How can a small binder grip a surface where oily side chains lie interspersed with charged ones? Covering the oily parts is favorable, but burying a charge without a partner is costly. That is the problem a nanobody faces at this site on an archaeal nicotinate-nucleotide pyrophosphorylase.

Target sequence: MLTKELERFIEEDMGSLPYEIVRDINARAAIVAKEDGVLSGMAEALQVFRYFSVEARALREDGQEIHSGDIVLDAEGSAGGILMAERLALNFLGRMSGIATLTAQCMKKAGKVIIAGTRKTTPGFRKFEKKAIIAGGGDPHRYSLTDAVMVKDNHIALRGLENAVKNAKKAGFTRKVEVEVESAEDALLASELGADIVMFDNMTPAEIARCISAVRKRYPHVIIEASGGITPENLSEYAAAGVDVISMGALTRDARWLDFSLEVTVLTGRG

Starting nanobody: DVQLQASGGGSVQAGGSLRLSCVASQNGVFSNQAGWYRQVPGSQRERVALISYGYILYAGSVEGRFTISRDNAKNSIYLQMNNLKPEDSAVYYCRARFRGQYWGQGTQVTVSS

Folding the sequences together gives this model.
């Protein structure tokens, strides 16, 4: 995380002046996982403690499975510094580990199918939410509009499929072209015209399954993606349809924060 | 069935450069998520760089010095490593995720002071 990004988050949390609840007393702190999951946000939490001149050490790595009762971070420094770092550090860990944990759970249900994020992210927090998806074993998907050229239904309606794909290839000749389709015929045509990814939007698993075999037979290198209305509860059916990727806004929209606590022990004054 | 072949490692003095290459045995293997990892004996494998859909992520320790790239026509990914430091010494592994997970055998990078 860039220093200016860190400072913006710290300014939000601290306001104008820090409260001094405890004198400059040496203390030790531990961050404890309160539930099972997958860790994310450790790099960010360490930066928060370092900003306040608190020595901190990761006892678990980002992407690692963690269990209730695990100590994930150990810190030593001024009690004031630890308390100033506490909320923001826990917020990074809680939010990012929540997303990583949901992603890992979806990945287990999906088998060999990749679970991917979307651009449906918290404004200003996309970088961290994408990192959390990666920590959970998922795919970040595109970060911005410029990372891949997407041909959507409105482009097809205005220009026809052939012209829309040809224009996307010209505009994004160094980038991947993803085409949103609603039929096997359009999937095959998009593939023939050079689409890298064919995305079935808001279709049933049965509809997708009927389309996939034709595309794979003729265009085995084309990535087949399903999106729209896919949840942790129904994703297994989409995976069974034989897609390569399932993209889910739910990973960021619906992820519960993972619970962590910070436990402080005052050191007895000889330093 | 899918095989990844990493190459381009070697010995170099601190401040030098190396370019790693990884070639897949089949088309499309690098079309989704690909990356470079490194491992020092006795440590866990560390992600160095990741590329997916044009999204790129670097480890903080290599950001600004290393560049990942992908050439789908050659079924290859690369890691350009500039301003190398002794702490960059490791075995470097390429990885691909496309209808499964695949690892290269690794290529040794040694940076001397």
């Amino acid at each position: 995380m860039l220093t200016k990004e860190l400072e913006r988050f710290i300014e939000e949390d601290m306001g104008s002046l820090p409260y001094e609840i405890v004198r400059d007393i040496n203390a030790r702190a531990a961050i404890v996982a309160k539930e099972d999951g997958v860790l994310s946000g450790m790099a960010e939490a360490l930066q928060v403690f370092r900003y306040f001149s608190v020595e901190a050490r990761a006892l678990r790595e980002d992407g690692q499975e963690i269990h209730s009762g695990d100590i994930v971070l150990d810190a030593e420094g001024s009690a004031g510094g630890i308390l100033m770092a506490e909320r923001l550090a826990l917020n990074f860990l809680g939010r990012m580990s929540g997303i990583a944990t949901l992603t890992a759970q979806c990945m287990k249900k999906a088998g060999k199918v990749i679970i991917a994020g979307t651009r449906k992210t918290t404004p200003g927090f996309r970088k961290f939410e994408k990192k959390a998806i990666i920590a959970g074993g998922g795919d970040p998907h595109r970060y911005s509009l410029t990372d891949a050229v997407m041909v959507k239904d409105n482009h097809i309606a205005l220009r026809g499929l052939e012209n829309a794909v040809k224009n996307a290839k010209k505009a994004g000749f160094t980038r991947k072209v993803e085409v949103e389709v609603e039929s096997a015929e359009d999937a095959l045509l998009a593939s023939e015209l050079g689409a890298d990814i064919v995305m079935f939007d808001n279709m049933t698993p049965a509809e997708i399954a009927r389309c996939i075999s034709a595309v794979r037979k003729r265009y085995p290198h084309v990535i087949i993606e399903a999106s729209g209305g896919i949840t942790p509860e129904n994703l297994s059916e989409y995976a069974a349809a034989g897609v390569d990727v399932i993209s889910m806004g739910a990973l960021t929209r619906d992820a519960r924060w993972l619970d962590f606590s910070l436990e402080v022990t005052v050191l007895t004054g000889r330093g | 069935d899918v095989q990844l072949q990493a190459s381009g490692g070697g010995s170099v003095q601190a401040g030098g450069s190396l370019r790693l290459s990884c070639v897949a045995s089949q088309n499309g293997v690098f079309s989704n998520q690909a990356g470079w990892y490194r491992q020092v004996p006795g440590s866990q494998r560390e992600r160095v760089a990741l590329i997916s859909y044009g999204y790129i992520l670097y480890a903080g320790s290599v950001e600004g010095r290393f560049t990942i790239s992908r050439d789908n026509a050659k079924n290859s990914i690369y890691l350009q490593m500039n301003n190398l430091k002794p702490e960059d010494s490791a075995v470097y592994y390429c990885r691909a995720r496309f209808r499964g997970q695949y690892w290269g055998q690794g290529t040794q990078v040694t940076v001397s002071s």

Every structure and binding effect here comes from computation rather than experiment. Numbering runs sequentially along each chain, not by an antibody scheme. Replacements are always made in the working design, the best nanobody so far, whose binding loops are CDR1, CDR2 and CDR3.

Problem: What do N27V, G28N, L50S and R99Q do across the three loops?

Solution: Predicted affinity falls sharply, and no reliable complex emerges. Binder Leu50 originally rests against target Ile134 and Pro140, while binder Arg99 forms a salt bridge with target Asp244. Either loss could matter. The starting design stays.

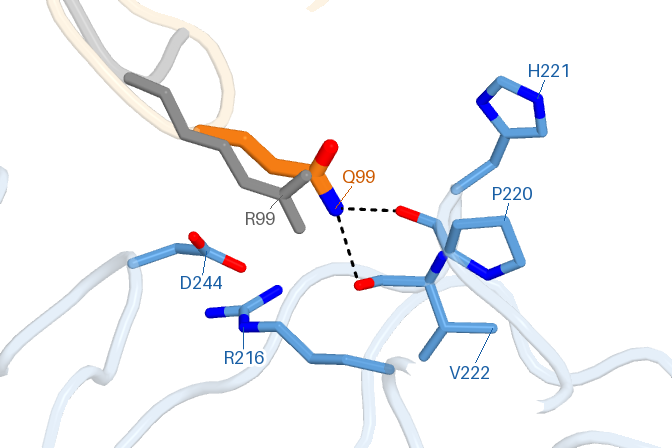
R99Q near target Arg216, Pro220, Val222 and Asp244, with the old side chain gray, the new one orange and target residues blue. These views use one predicted model apiece and draw its polar contacts as dashes; a bond that most other predictions lack is treated as absent in the text.

Problem: How about N32R in CDR1 with G54A in CDR2?

Solution: The pair is expected to hurt and is dropped. Binder Asn32 grazes target Ile114, Asp139, Ile223 and Val245, a mostly oily patch that may suit arginine poorly, though the variant's placement is uncertain.

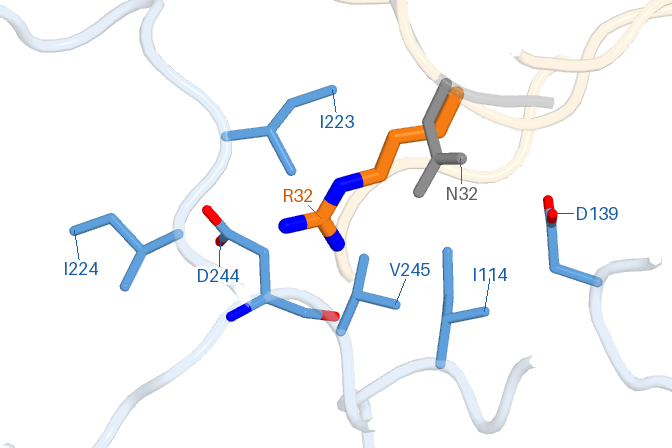
N32R, overlaid on the working design's pose, near target Ile114, Asp139, Ile223 and Val245.

Problem: What if CDR1 takes S31F and N32M?

Solution: Predicted affinity rises, making this the working design. Methionine settles against the patch that asparagine only grazed, and phenylalanine lies against target Lys176 and Ile223. Together, their nonpolar bulk seems to outweigh lost backbone hydrogen bonds to target Lys176 and His221.

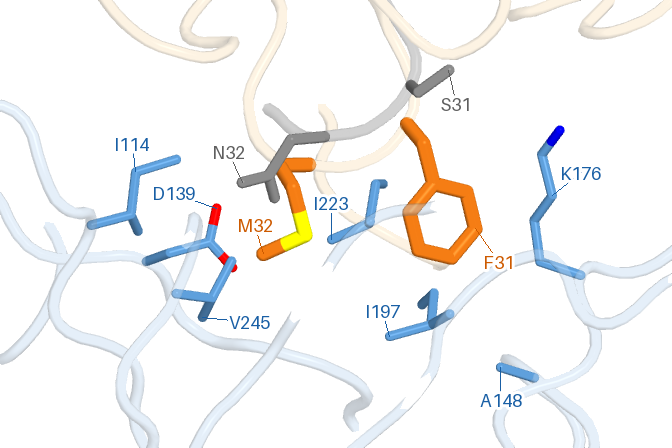
S31F and N32M among target Ile114, Lys176, Ile223 and Val245.

Problem: Do G54A and Y55F in CDR2 make a difference?

Solution: Predicted affinity holds steady, so neither is kept. Alanine gains contact with target Asp147. Phenylalanine preserves the tyrosine ring's contacts but loses its hydrogen bond to the backbone of target Lys127.

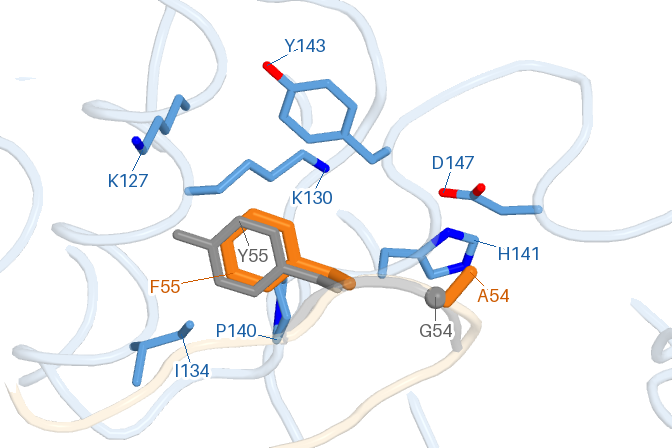
G54A and Y55F beside target Lys127, Pro140, Tyr143 and Asp147.

Problem: What follows from F31Y, Y53E, G54Y and R97E?

Solution: A large decrease in predicted affinity rules the set out. Binder Tyr53 had lain against target His141, Arg142, Ala148 and Ile197. Losing that ring while adding two acids may be costly, but there is no dependable structure to check.

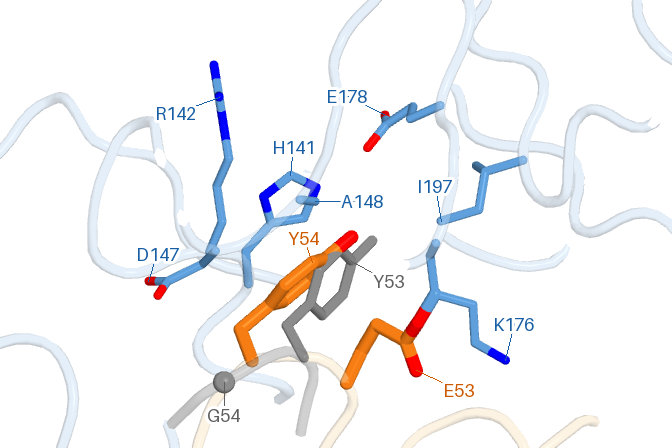
Y53E and G54Y near target His141, Arg142, Asp147 and Ile197.

Problem: What does G28N do alone in CDR1?

Solution: It is expected to help and joins the working design. Glycine had no lasting contact, whereas asparagine hydrogen-bonds to target Lys176 and the backbones of target Asp196 and His221, and touches target Ile223. An amide both donates and accepts hydrogen bonds, which likely suits these partners. Its earlier companions apparently masked its value, or the revised loop enables it.

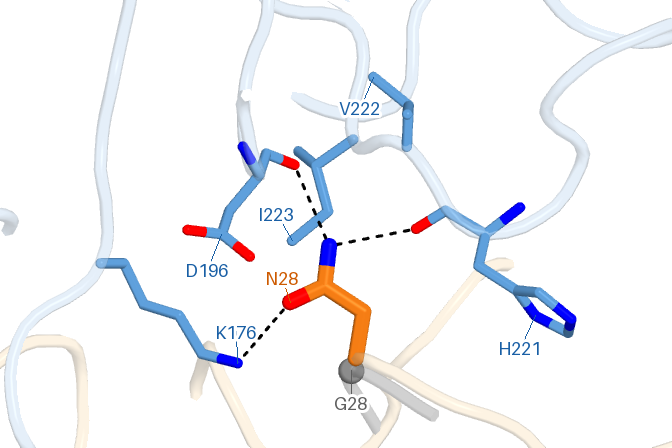
G28N beside target Lys176, Asp196, His221 and Ile223.

Problem: How do N27T, M32Y, L57I and R97Y fare together?

Solution: Predicted affinity is essentially unchanged, and the working design stands. Binder Tyr32 keeps methionine's contacts and adds a hydrogen bond to target Glu225, while binder Tyr97 bonds to the backbone of target Lys112. The contacts do not explain why nothing is gained.

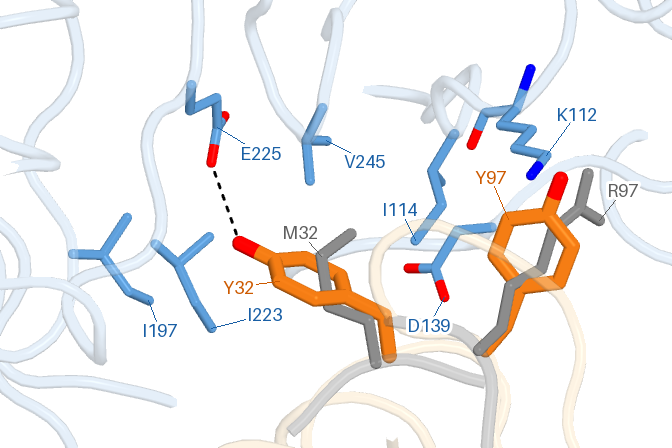
M32Y and R97Y with target Lys112, Ile114, Ile223 and Glu225.

Problem: What about M32F in CDR1 with Y55V in CDR2?

Solution: Predicted affinity decreases, and the pair is set aside. Phenylalanine meets the same residues as methionine. Valine keeps target Pro140 but loses target Lys130, Ile134 and Tyr143, so its short reach may be the liability in this pose.

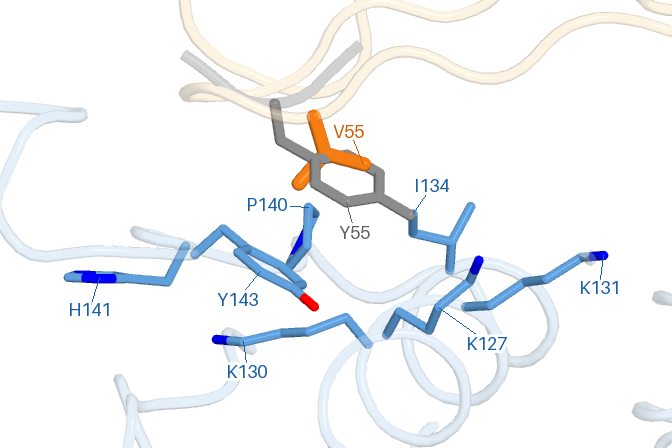
Y55V near target Lys130, Ile134, Pro140 and Tyr143.

Problem: Where do N27E, N28F, F31E and Y55R lead?

Solution: They are expected to hurt and are not kept. Binder Glu31 forms a salt bridge with target Lys176, but the pose moves, position 28 loses its hydrogen bonds, and binder Arg55 touches only target Tyr143. The new charge pair apparently cannot cover those losses.

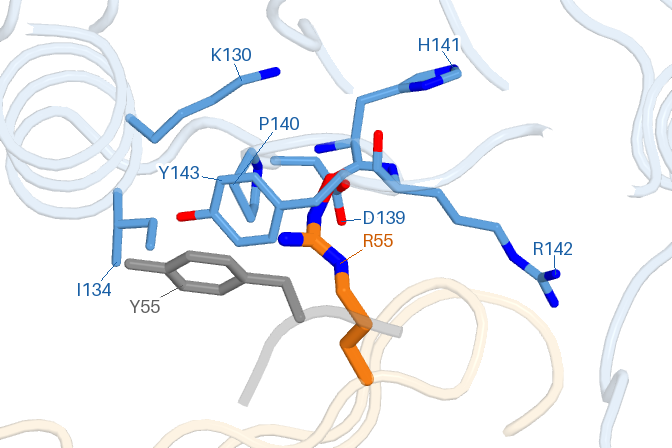
Y55R among target Lys130, Ile134, Pro140 and Tyr143.

Problem: What happens with S52D, Y55F, L57R and R97F?

Solution: Predicted affinity falls steeply, leaving the working design in place. Binder Ser52 had hydrogen-bonded to target Asp139, which an aspartate might repel, and binder Leu57 had covered oily target Ile134. With no trustworthy pose, either explanation is tentative.

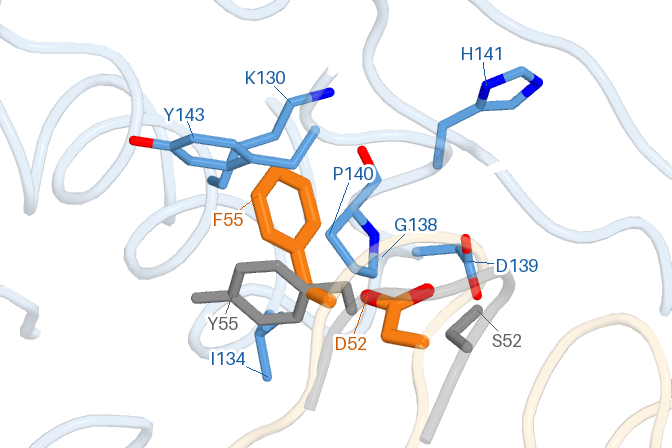
S52D and Y55F, overlaid on the working design's pose, near target Ile134, Asp139 and Pro140.

Problem: And M32F, A34T, S52G and R97F?

Solution: Predicted affinity increases, and all four carry forward. Where binder Arg97 touched target Ile114, phenylalanine also reaches target Met107, Lys112 and Val113, plausibly burying more nonpolar surface. Binder Phe32 sits against target Ile114, Asp139 and Val245, while binder Thr34 and Gly52 make no persistent contact.

The nanobody shifts, losing its Asn28 hydrogen bonds but pairing its Gly100 backbone with that of target Lys112. No single replacement can claim the gain.

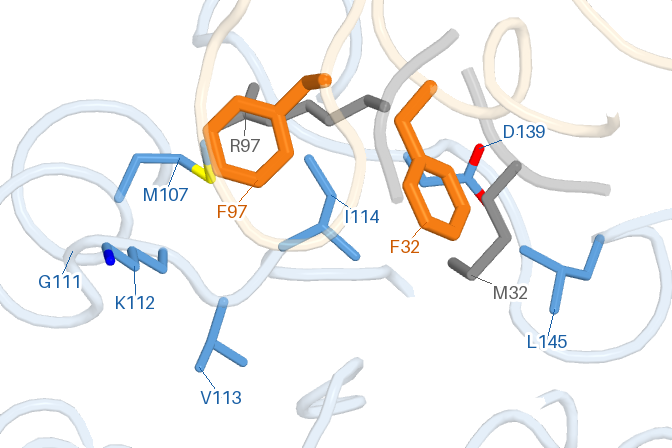
R97F and M32F beside target Met107, Lys112, Val113, Ile114 and Asp139.

Problem: What comes of Y53G and Y55V in CDR2?

Solution: The pair is expected to help, giving a new working design. Binder Tyr53 had by now lost steady contact, and binder Tyr55 touched only target Ile134 and Pro140. After another shift, valine meets target Lys130, Lys131, Pro140 and Tyr143, and binder Asn28 regains hydrogen bonds to target Lys176 and His221. Smaller side chains may let the loop reseat, which could explain why Y55V fares differently here.

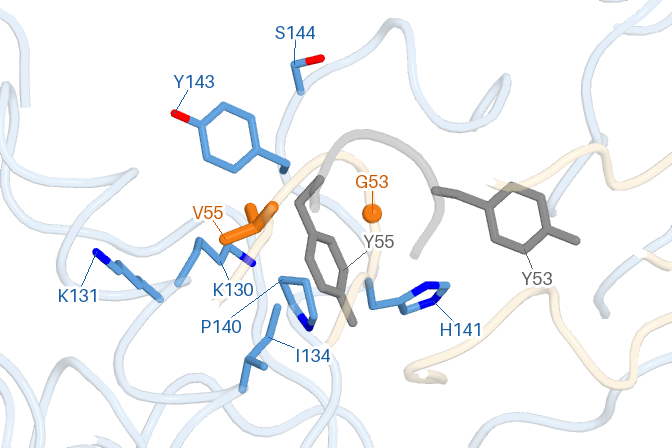
Y53G and Y55V near target Lys130, Lys131, Pro140 and Tyr143.

Problem: What is the effect of Q33N in CDR1 and I56T in CDR2?

Solution: Predicted affinity stays level, and both are left behind. The shorter amide trades a hydrogen bond to the backbone of target Gly137 for bonds to target Ile134 and Gly138. Binder position 56 only brushes target Lys131 either way.

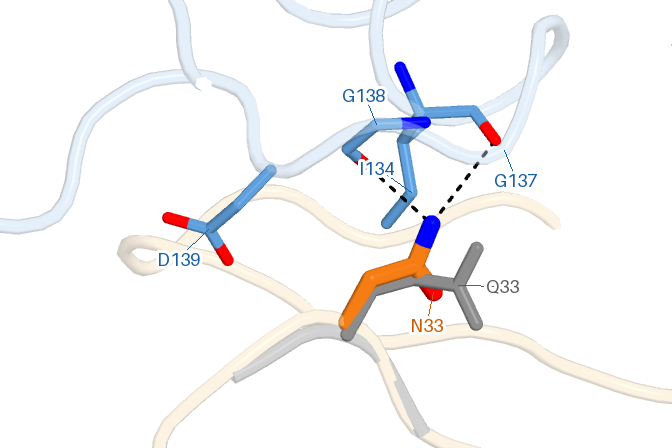
Q33N beside target Ile134, Gly137, Gly138 and Asp139.

Problem: How does CDR2 respond to I56V and L57I?

Solution: No appreciable change in affinity is predicted, so the working design remains. Binder Ile57 retains target Ile134 and Ala135 and adds target Lys131, which binder Val56 merely skims. These similar oily side chains seem interchangeable here.

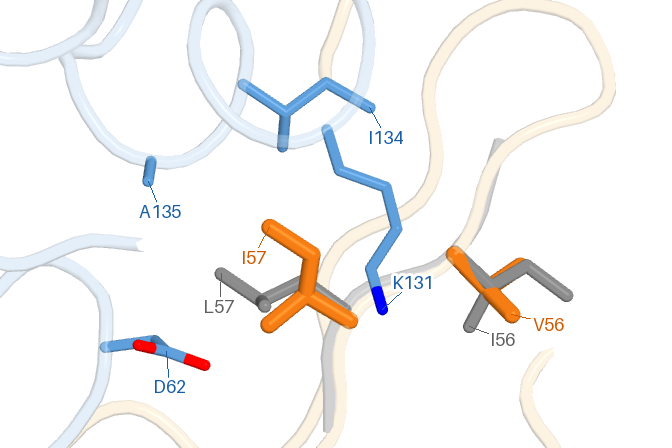
I56V and L57I near target Lys131, Ile134 and Ala135.

Problem: What do V55F and A59R bring to the same loop?

Solution: Predicted affinity hardly moves, and neither is adopted. Phenylalanine gains target Lys127 and Ile134 but gives up target Tyr143. Arginine leans against target Glu61 without forming a salt bridge.

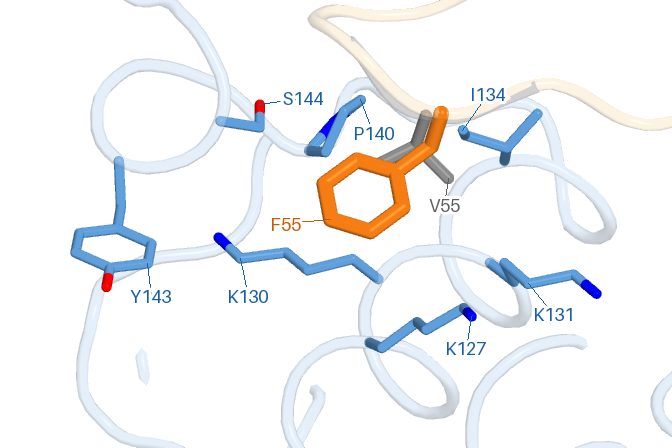
V55F among target Lys127, Lys130, Ile134 and Tyr143.

Problem: How do F32A in CDR1 and R99P in CDR3 perform?

Solution: They are expected to hurt badly and are discarded. Alanine scarcely reaches the patch where phenylalanine touched target Ile114, Asp139, His141, Ile223 and Val245. Proline loses arginine's salt bridge to target Asp244 and its hydrogen bonds to the backbones of target Pro220 and Val222. Both losses may contribute.

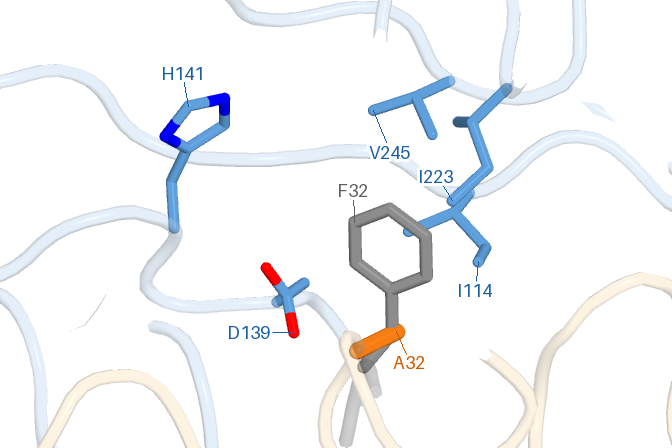
F32A near target Ile114, Asp139, His141, Ile223 and Val245.

Problem: What does R99F do by itself?

Solution: Predicted affinity decreases greatly, so arginine stays. Phenylalanine still touches target Asp244 but cannot supply the salt bridge or side-chain hydrogen bonds, and binder Asn28 and Phe98 lose contacts too. Arginine's polar network appears well worth any repulsion from nearby target Arg216.

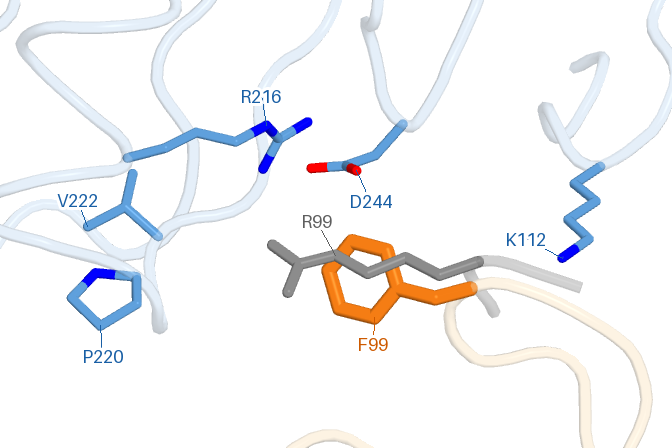
R99F beside target Arg216, Pro220, Val222 and Asp244.

The best design overall carries G28N, S31F, N32F, A34T, S52G, Y53G, Y55V and R97F. Its interface is confidently modelled, and its predicted affinity is far above the starting nanobody's.

Final sequence: DVQLQASGGGSVQAGGSLRLSCVASQNNVFFFQTGWYRQVPGSQRERVALIGGGVILYAGSVEGRFTISRDNAKNSIYLQMNNLKPEDSAVYYCRAFFRGQYWGQGTQVTVSS

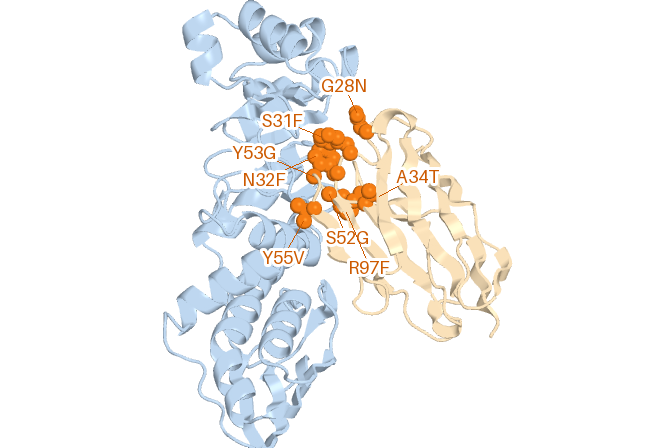
The whole final complex, with the target pale blue, the binder pale orange and side chains that differ from the start as orange spheres.

Against this target, the predictions favor nonpolar bulk flanked by well-placed polar groups. The clearest evidence, from single replacements, supports binder Arg99 opposite target Asp244 and binder Asn28 beside target Lys176 and His221. Grouped replacements support large hydrophobic side chains at binder positions 31, 32 and 97, covering target Met107, Ile114, Ile197, Ile223 and Val245.

Elsewhere on the binder, the models accept either amide at position 33 and favor a compact CDR2 in the final pose, with glycines at 52 and 53 and oily residues at 55 and 57. They disfavor removing Arg99, and combinations that shrink position 32 to alanine or put charges at 32, 52, 53, 55 or 57. Because the pose can move, a replacement from a losing combination may still be favored in different company.